# Mutations in a minibinder against a Parabacteroides Uup domain-containing protein

The target is the ABC transporter Uup C-terminal domain-containing protein from Parabacteroides.

Target sequence: MAIIPIAQRLSDIEERANRLKRRIEMLTSDSDFLAETMISRPWQDMTAQRRLLNEWSEEIDKLEHDLNILRNEWSRLNNINKRNKSFKNQTV

Starting binder sequence: MTAKELVKVLLAAKKQSKDSKKRREYKKAAAWVGSSQGNPKVLAEAMRIGIELVKNDPDLKHLLN

Backbone model:
Amino acid sequence: MAIIPIAQRLSDIEERANRLKRRIEMLTSDSDFLAETMISRPWQDMTAQRRLLNEWSEEIDKLEHDLNILRNEWSRLNNINKRNKSFKNQTV
Amino acid sequence: MTAKELVKVLLAAKKQSKDSKKRREYKKAAAWVGSSQGNPKVLAEAMRIGIELVKNDPDLKHLLN
Repeated sequence: MAIIPIAQRLSDIEERANRLKRRIEMLTSDSDFLAETMISRPWQDMTAQRRLLNEWSEEIDKLEHDLNILRNEWSRLNNINKRNKSFKNQTV
Repeated sequence: MTAKELVKVLLAAKKQSKDSKKRREYKKAAAWVGSSQGNPKVLAEAMRIGIELVKNDPDLKHLLN
């Protein structure tokens, strides 16, 4: 029988959340650069760029949703952890 | 209101907004208005959408003044 300690489950969630945060930061940076380019070049056809900006916005929305799910699960496990025994506090 | 003026308003709204989703919507709206200035029909729609975004934000609607 394999039993995963709550402390390790919390750590795994934090690691996954950090990966999502880094991806969101990268897409946000790329999106900001593209938007600035579109504003500075008002005479160019930017149809592909508008589509890309929308696609990145949708991906960020999805990643933020996934991140919120992870934060909720972290909170649930942390509350169980506190009831069962002393563990290090963790914020996500 | 000119397209350039609305772009400035939308970028100001983005800078002052704390909600990441609203910030992305203001960014997109500014990019769409800014990049549409060569197509009057597209520009009119982009400007309508951009103005509506700011008007519906009670904390930032004053930026349209």

All structures and binding effects described here are computed predictions, and none is measured.

## K27Q

Lys27, in the binder's second helix, forms a salt bridge with target Asp32, hydrogen-bonds to target Ser31 and rests against target Ala35. The binder bearing K27Q is predicted to engage the target more tightly than the starting design does, and the mutation is kept. Gln27 hydrogen-bonds to target Asp32 and stays against Ala35, while binder Lys14 takes over the salt bridge. A neutral amide may suit this site because it lets both side chains share the carboxylate without repelling each other.

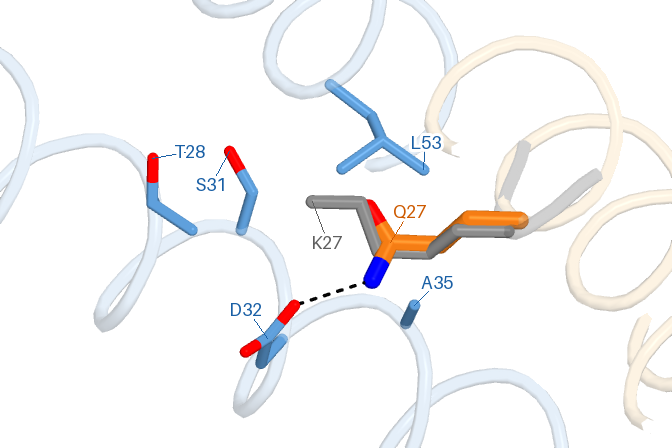
K27Q, with the old side chain in gray, the new one in orange and target residues including Ser31, Asp32 and Ala35 in blue. Here and below, any dashes link polar atoms that lie close in one sampled model; a bond that most other predictions lack is treated as absent in the text.

## K28L

Binder Lys28, also in helix 2, lies against target Leu53 and Asn54. In the K28L variant, the modelled hold on the target is about the same, and Lys28 stays. Leucine meets the same residues, suggesting that the aliphatic part of the side chain matters more here than its charge.

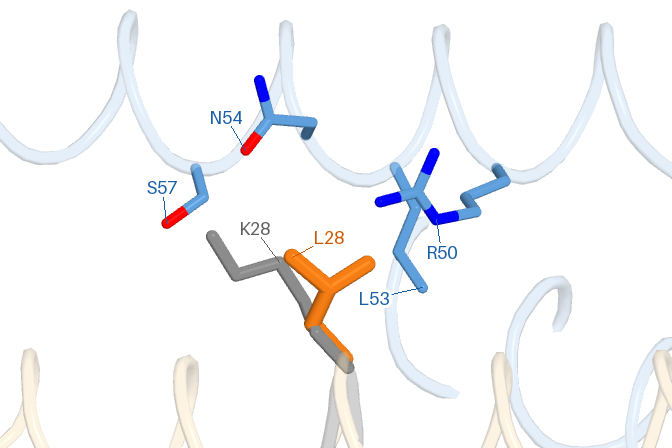
K28L beside target Arg50, Leu53, Asn54 and Ser57.

## A30L, A31F and S35W

In binder helix 2, Ala30 grazes target Ile39, Ala31 sits against target Ala35 and Met38, and Ser35 touches target Met38 and Met46. The computed verdict on A30L, A31F and S35W together is strongly detrimental, and they are dropped. Leu30 now meets target Asp32, Phe31 meets target Ser31, Ser57 and Ile60, and Trp35 makes packing contacts and hydrogen bonds with target Arg50 and Asn54. Binder Val7 leaves target Ile39, and binder Arg24 loses its salt bridge to target Glu64. The added bulk probably forces the helix out of its seat, though no single mutation can be blamed.

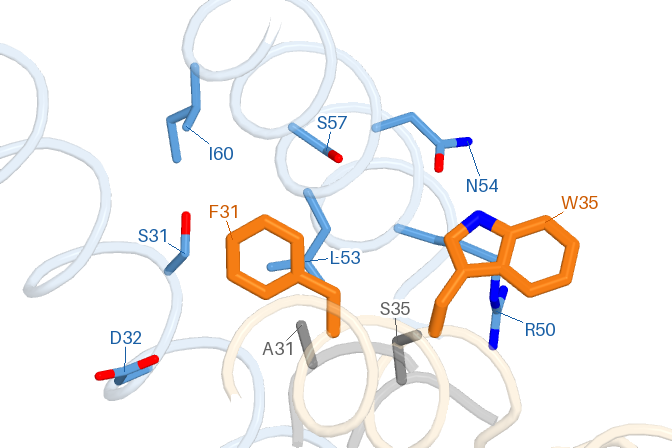
A31F and S35W near target Ser31, Arg50, Asn54 and Ile60, with the old binder laid onto the new pose.

## A31P

A31P replaces the binder alanine that nestles against target Ala35 and Met38. Predicted affinity is severely compromised, so Ala31 stays. No reliable bound arrangement emerges. Proline lacks the backbone amide hydrogen that helical bonding needs, and it likely distorts helix 2 where it meets the target.

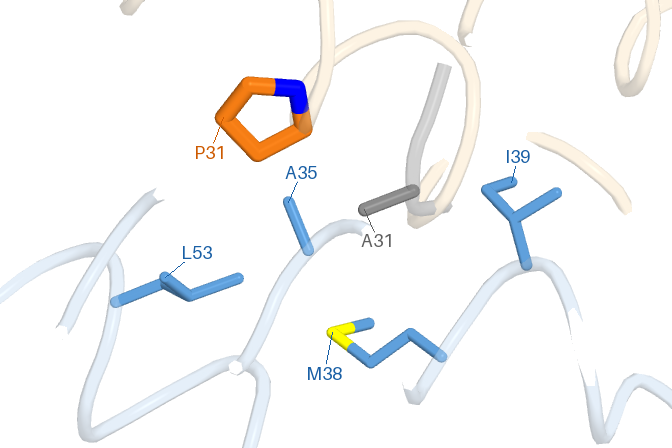
A31P beside target Ala35, Met38, Ile39 and Leu53.

## Q27A

Binder Gln27 hydrogen-bonds to target Asp32 and contacts target Ala35. Introduced into the best design so far, Q27A produces a large predicted loss in binding and is discarded. Ala27 only brushes target Ala35, and a new hydrogen bond from binder Ser35 to target Arg50 does not compensate. Position 27 appears to need both reach and a polar tip.

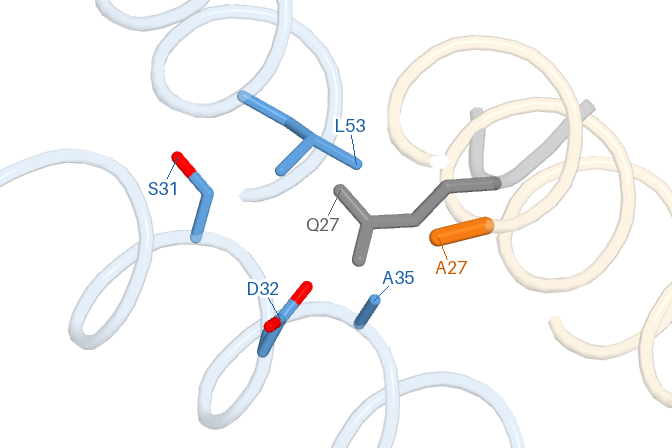
Q27A beside target Ser31, Asp32, Ala35 and Leu53.

## D19K and K61A

Asp19 and Lys61 lie in binder loops, and neither has a lasting contact with the target. If D19K and K61A are introduced, the expected result is improved binding, and both are carried forward. The new residues also lack steady contacts, so the interface does not explain the gain. The more positive net charge might complement the target's nearby acidic residues, but neither mutation is tested alone.

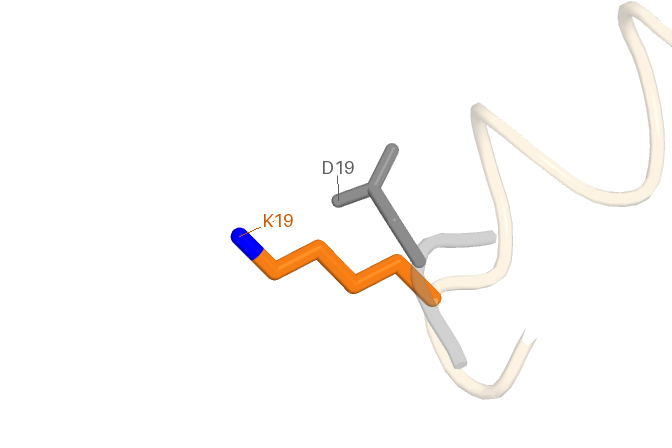
D19K, with no target residue close enough to be drawn.

## Q16R and K22L

Binder Gln16 in helix 1 and Lys22 in helix 2 make no persistent target contact. The binder bearing Q16R and K22L is predicted to engage the target about as tightly as the best design so far, which is retained. Neither replacement joins the interface and the net charge is unchanged, which may be why little happens.

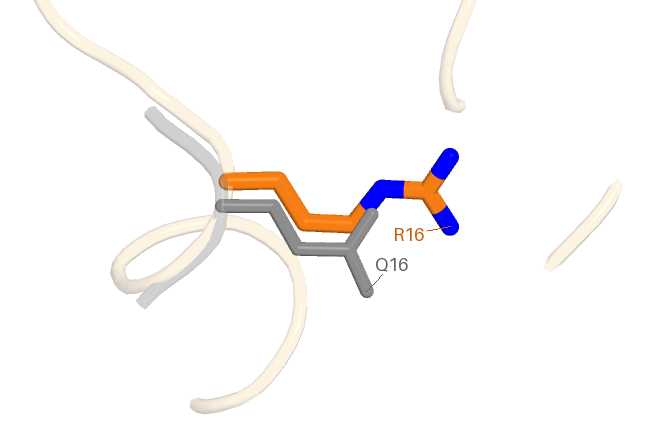
Q16R, with no target residue near enough to show.

## S35M

Ser35, in binder helix 2, rests on target Met38 and Met46. In the S35M variant, the predicted hold on the target is weaker, and the variant is set aside. The binder shifts, placing Met35 against target Arg50, Leu53 and Asn54, with a backbone hydrogen bond to Arg50. Binder Leu11 moves from target Ile39 to Asp32, while binder Ala3 and Lys4 reach Ile39. Binder Ser20 loses its hydrogen bond to target Glu64, and binder Arg24 its packing against target Ser57. The loss may reflect this displacement more than the chemistry of methionine itself.

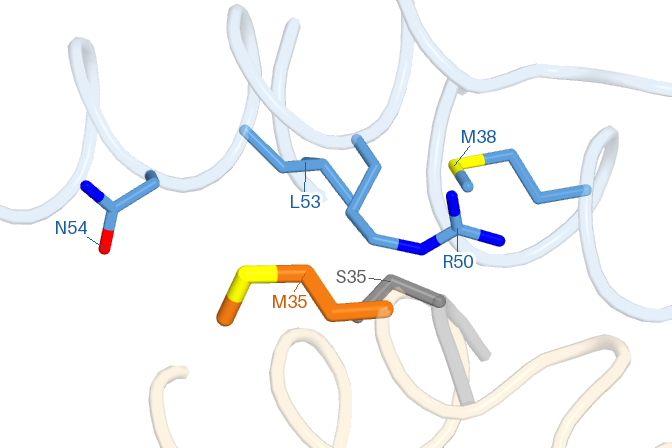
S35M near target Met38, Arg50, Leu53 and Asn54, with the old binder laid onto the new pose.

## R24V

Arg24, in binder helix 2, forms salt bridges with target Asp61 and Glu64, hydrogen-bonds to target Ser57 and lies along Ser57 and Ile60. R24V is computed to be highly detrimental and is not kept. The binder can no longer be placed with confidence. A short, uncharged valine presumably cannot replace arginine's grip on this acidic patch.

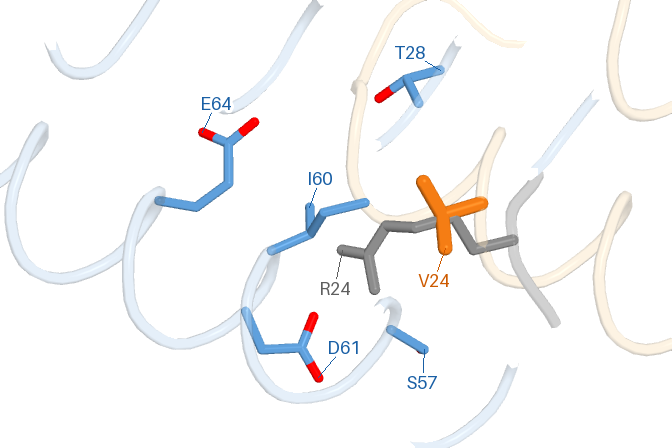
R24V beside target Ser57, Ile60, Asp61 and Glu64.

## R24D and A30T

R24D reverses the binder charge facing target Asp61 and Glu64, and A30T enlarges a binder residue that only skims target Ile39. Modelled affinity is greatly compromised, and both mutations are dropped. There is no dependable complex to inspect. Repulsion between carboxylates is a plausible cause, although a contribution from Thr30 cannot be excluded.

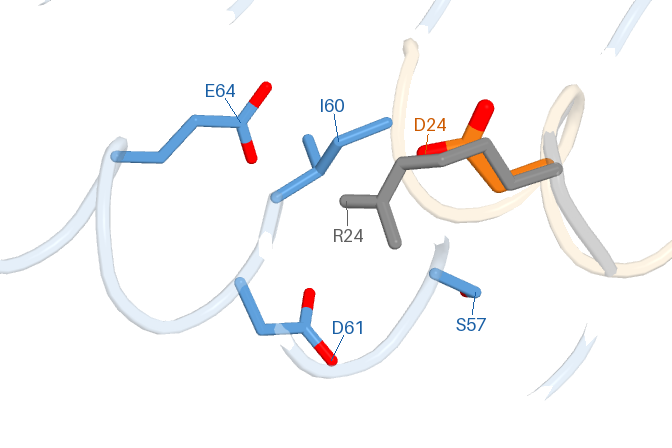
R24D near target Ser57, Ile60, Asp61 and Glu64, with the variant laid onto the earlier design's pose.

## K8A, S35M and E52Q

Binder Lys8 in helix 1 and Glu52 in helix 3 have no stable target contacts, whereas Ser35 touches target Met38 and Met46. Introduced into the best design so far, K8A, S35M and E52Q produce a predicted gain in binding, and all are kept. Met35 now lies against target Met38, Met46 and Arg50, where a flexible nonpolar chain should fit well. Because S35M alone is unfavorable, one or both of the other mutations must matter, perhaps by letting methionine settle without displacing the binder. The contacts do not show how.

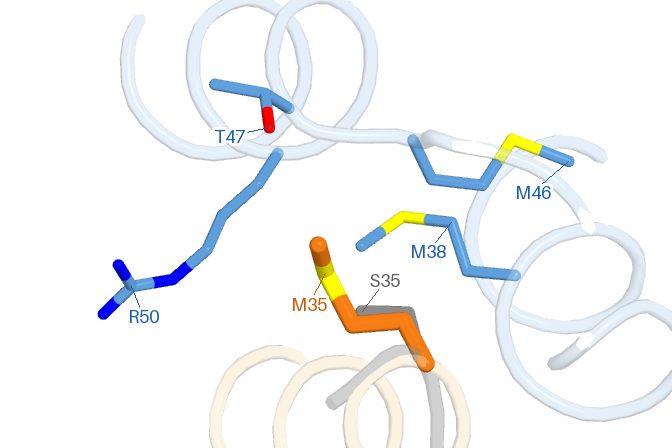
S35M beside target Met38, Met46, Thr47 and Arg50.

## E25Q, W32D and M35S

In binder helix 2, Glu25 has no regular target partner, Trp32 leans on target Arg50, and Met35 covers target Met38, Met46 and Arg50. If E25Q, W32D and M35S are introduced, the expected result is a large impairment of binding, so none is adopted. Asp32 of the binder forms a salt bridge with target Arg50, and binder Ser35 and Ser36 hydrogen-bond to it. However, binder Gln27 loses its packing against target Ser31, as does binder Lys28 against target Ser57. New polar bonds seem a poor substitute for large nonpolar side chains here, though the individual effects are not separated.

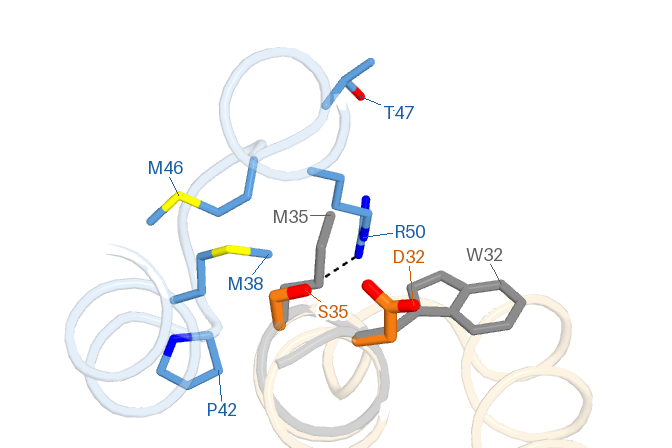
M35S and W32D beside target Met38, Pro42, Met46 and Arg50.

## M35R

M35R puts a charge where binder Met35 contacts target Met38, Met46 and Arg50. The binder bearing it is predicted to engage the target far less tightly than the best design so far, and Met35 stays. Arg35 still touches the methionines and hydrogen-bonds to the backbone of target Gln44, but it loses contact with Arg50, and binder Gln27 leaves target Ser31. A positive charge probably sits poorly between nonpolar side chains and another arginine.

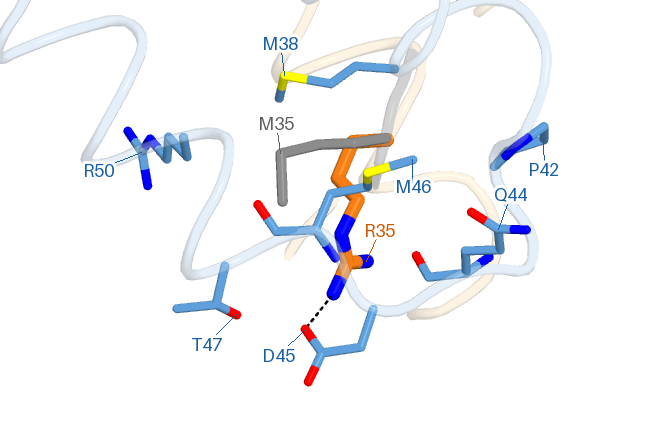
M35R beside target Met38, Gln44, Met46 and Arg50.

## K14R, R24K and A31G

Binder Lys14 pairs with target Asp32, binder Arg24 with target Asp61 and Glu64, and binder Ala31 fits against target Ala35 and Met38. In the variant combining K14R, R24K and A31G, the computed hold on the target is much weaker, and the mutations are rejected. The binding mode is uncertain even though every charge is preserved. Lysine may not reproduce arginine's hydrogen-bond geometry, and glycine may loosen the helix, but the cause is not isolated.

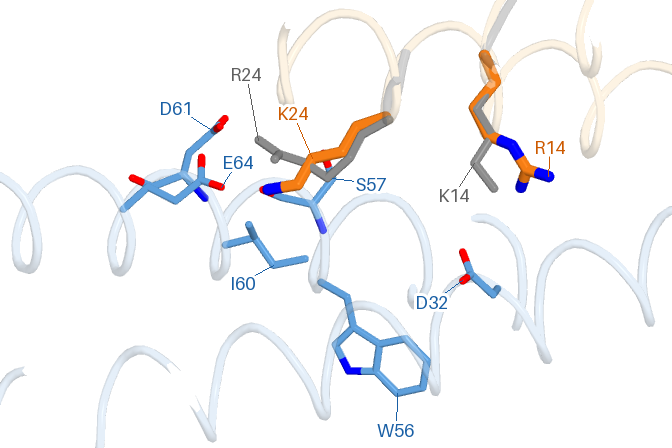
R24K and K14R near target Asp32, Ser57, Asp61 and Glu64, with the variant laid onto the earlier design's pose.

## R24E, K28D and M35Q

Binder Arg24 faces target Asp61 and Glu64, Lys28 lies along target Leu53, Asn54 and Ser57, and Met35 meets target Met38, Met46 and Arg50. The predicted verdict on R24E, K28D and M35Q is sharply detrimental, and the best design so far stands. No convincing placement is found. The charge reversals likely repel the target's acidic patch, and glutamine may weaken the nonpolar contact at position 35.

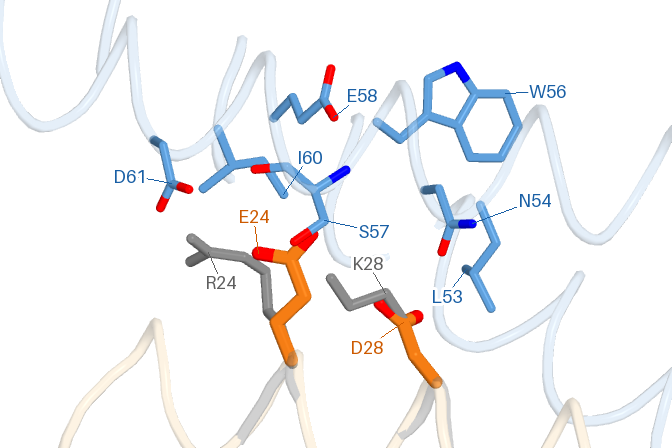
R24E and K28D near target Leu53, Asn54, Ser57 and Asp61, with the variant laid onto the earlier design's pose.

## R24Q

R24Q places a neutral amide where binder Arg24 engages target Ser57, Ile60, Asp61 and Glu64. Predicted affinity is heavily compromised, and arginine is retained. The model yields no trustworthy bound structure. Polarity alone appears insufficient here without arginine's charge and reach.

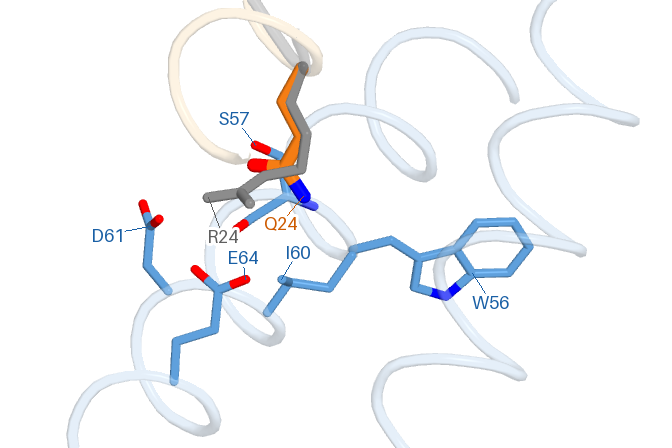
R24Q near target Ser57, Ile60, Asp61 and Glu64, with the variant laid onto the earlier design's pose.

## R24V and Q27T

Binder Arg24 bridges target Asp61 and Glu64, while binder Gln27 hydrogen-bonds to target Asp32 and touches target Ser31 and Ala35. Introduced into the best design so far, R24V and Q27T produce a large computed loss in binding, and neither is kept. The binder's position is again unresolved. R24V is already very damaging by itself in an earlier design, so this variant says little about threonine at position 27.

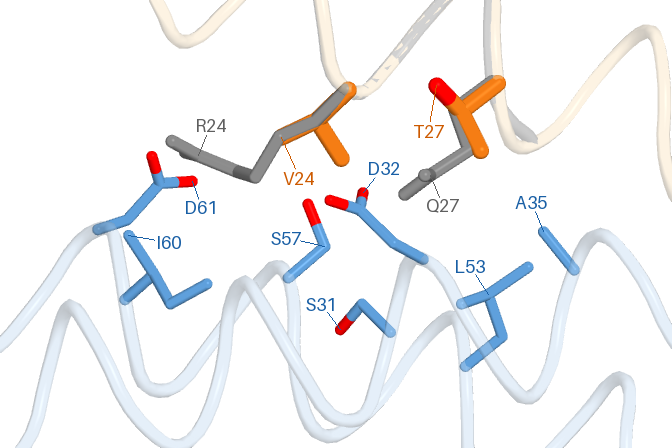
R24V and Q27T near target Ser31, Asp32, Ser57 and Asp61, with the variant laid onto the earlier design's pose.

## The final design

The best design overall carries K8A, D19K, K27Q, S35M, E52Q and K61A. It is predicted to bind far better than the starting design, and its interface is modelled with confidence.

Final binder sequence: MTAKELVAVLLAAKKQSKKSKKRREYQKAAAWVGMSQGNPKVLAEAMRIGIQLVKNDPDLAHLLN

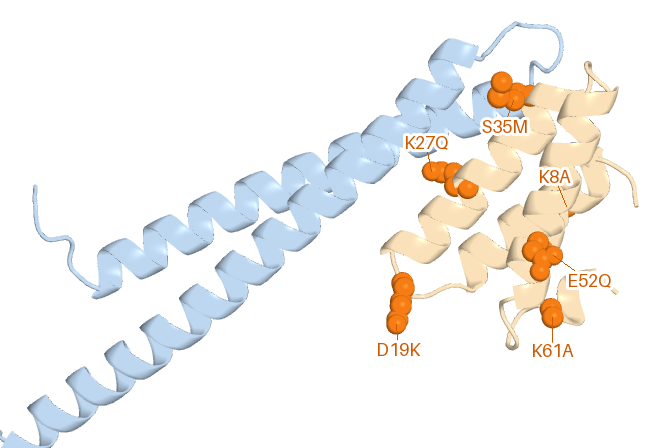
The final complex, with the target in pale blue, the binder in pale orange and side chains that differ from the start as orange spheres.

## What the predictions favor

The predictions favor an interface carried by binder helix 2, with arginine at position 24 reaching target Asp61 and Glu64. Every variant that replaces it fares far worse. At position 27, glutamine bonded to target Asp32 is preferred over lysine or alanine. Position 28 accepts lysine or leucine against target Leu53, while position 31 appears to need a small, helix-forming alanine against target Ala35 and Met38.

Binder Trp32 and Met35 supply nonpolar bulk to the patch formed by target Met38, Met46 and Arg50, although methionine is favored only in the company of K8A and E52Q. In supporting roles, binder Val7 and Leu11 cover target Ile39, Lys14 pairs with target Asp32, and Ser20 hydrogen-bonds to target Glu64.

The predictions argue against proline at position 31 and arginine at position 35. From combined mutations, they also caution against crowding positions 30, 31 and 35 with large side chains, facing the target's acidic patch with acidic residues, and trading nonpolar packing near target Arg50 for short polar contacts.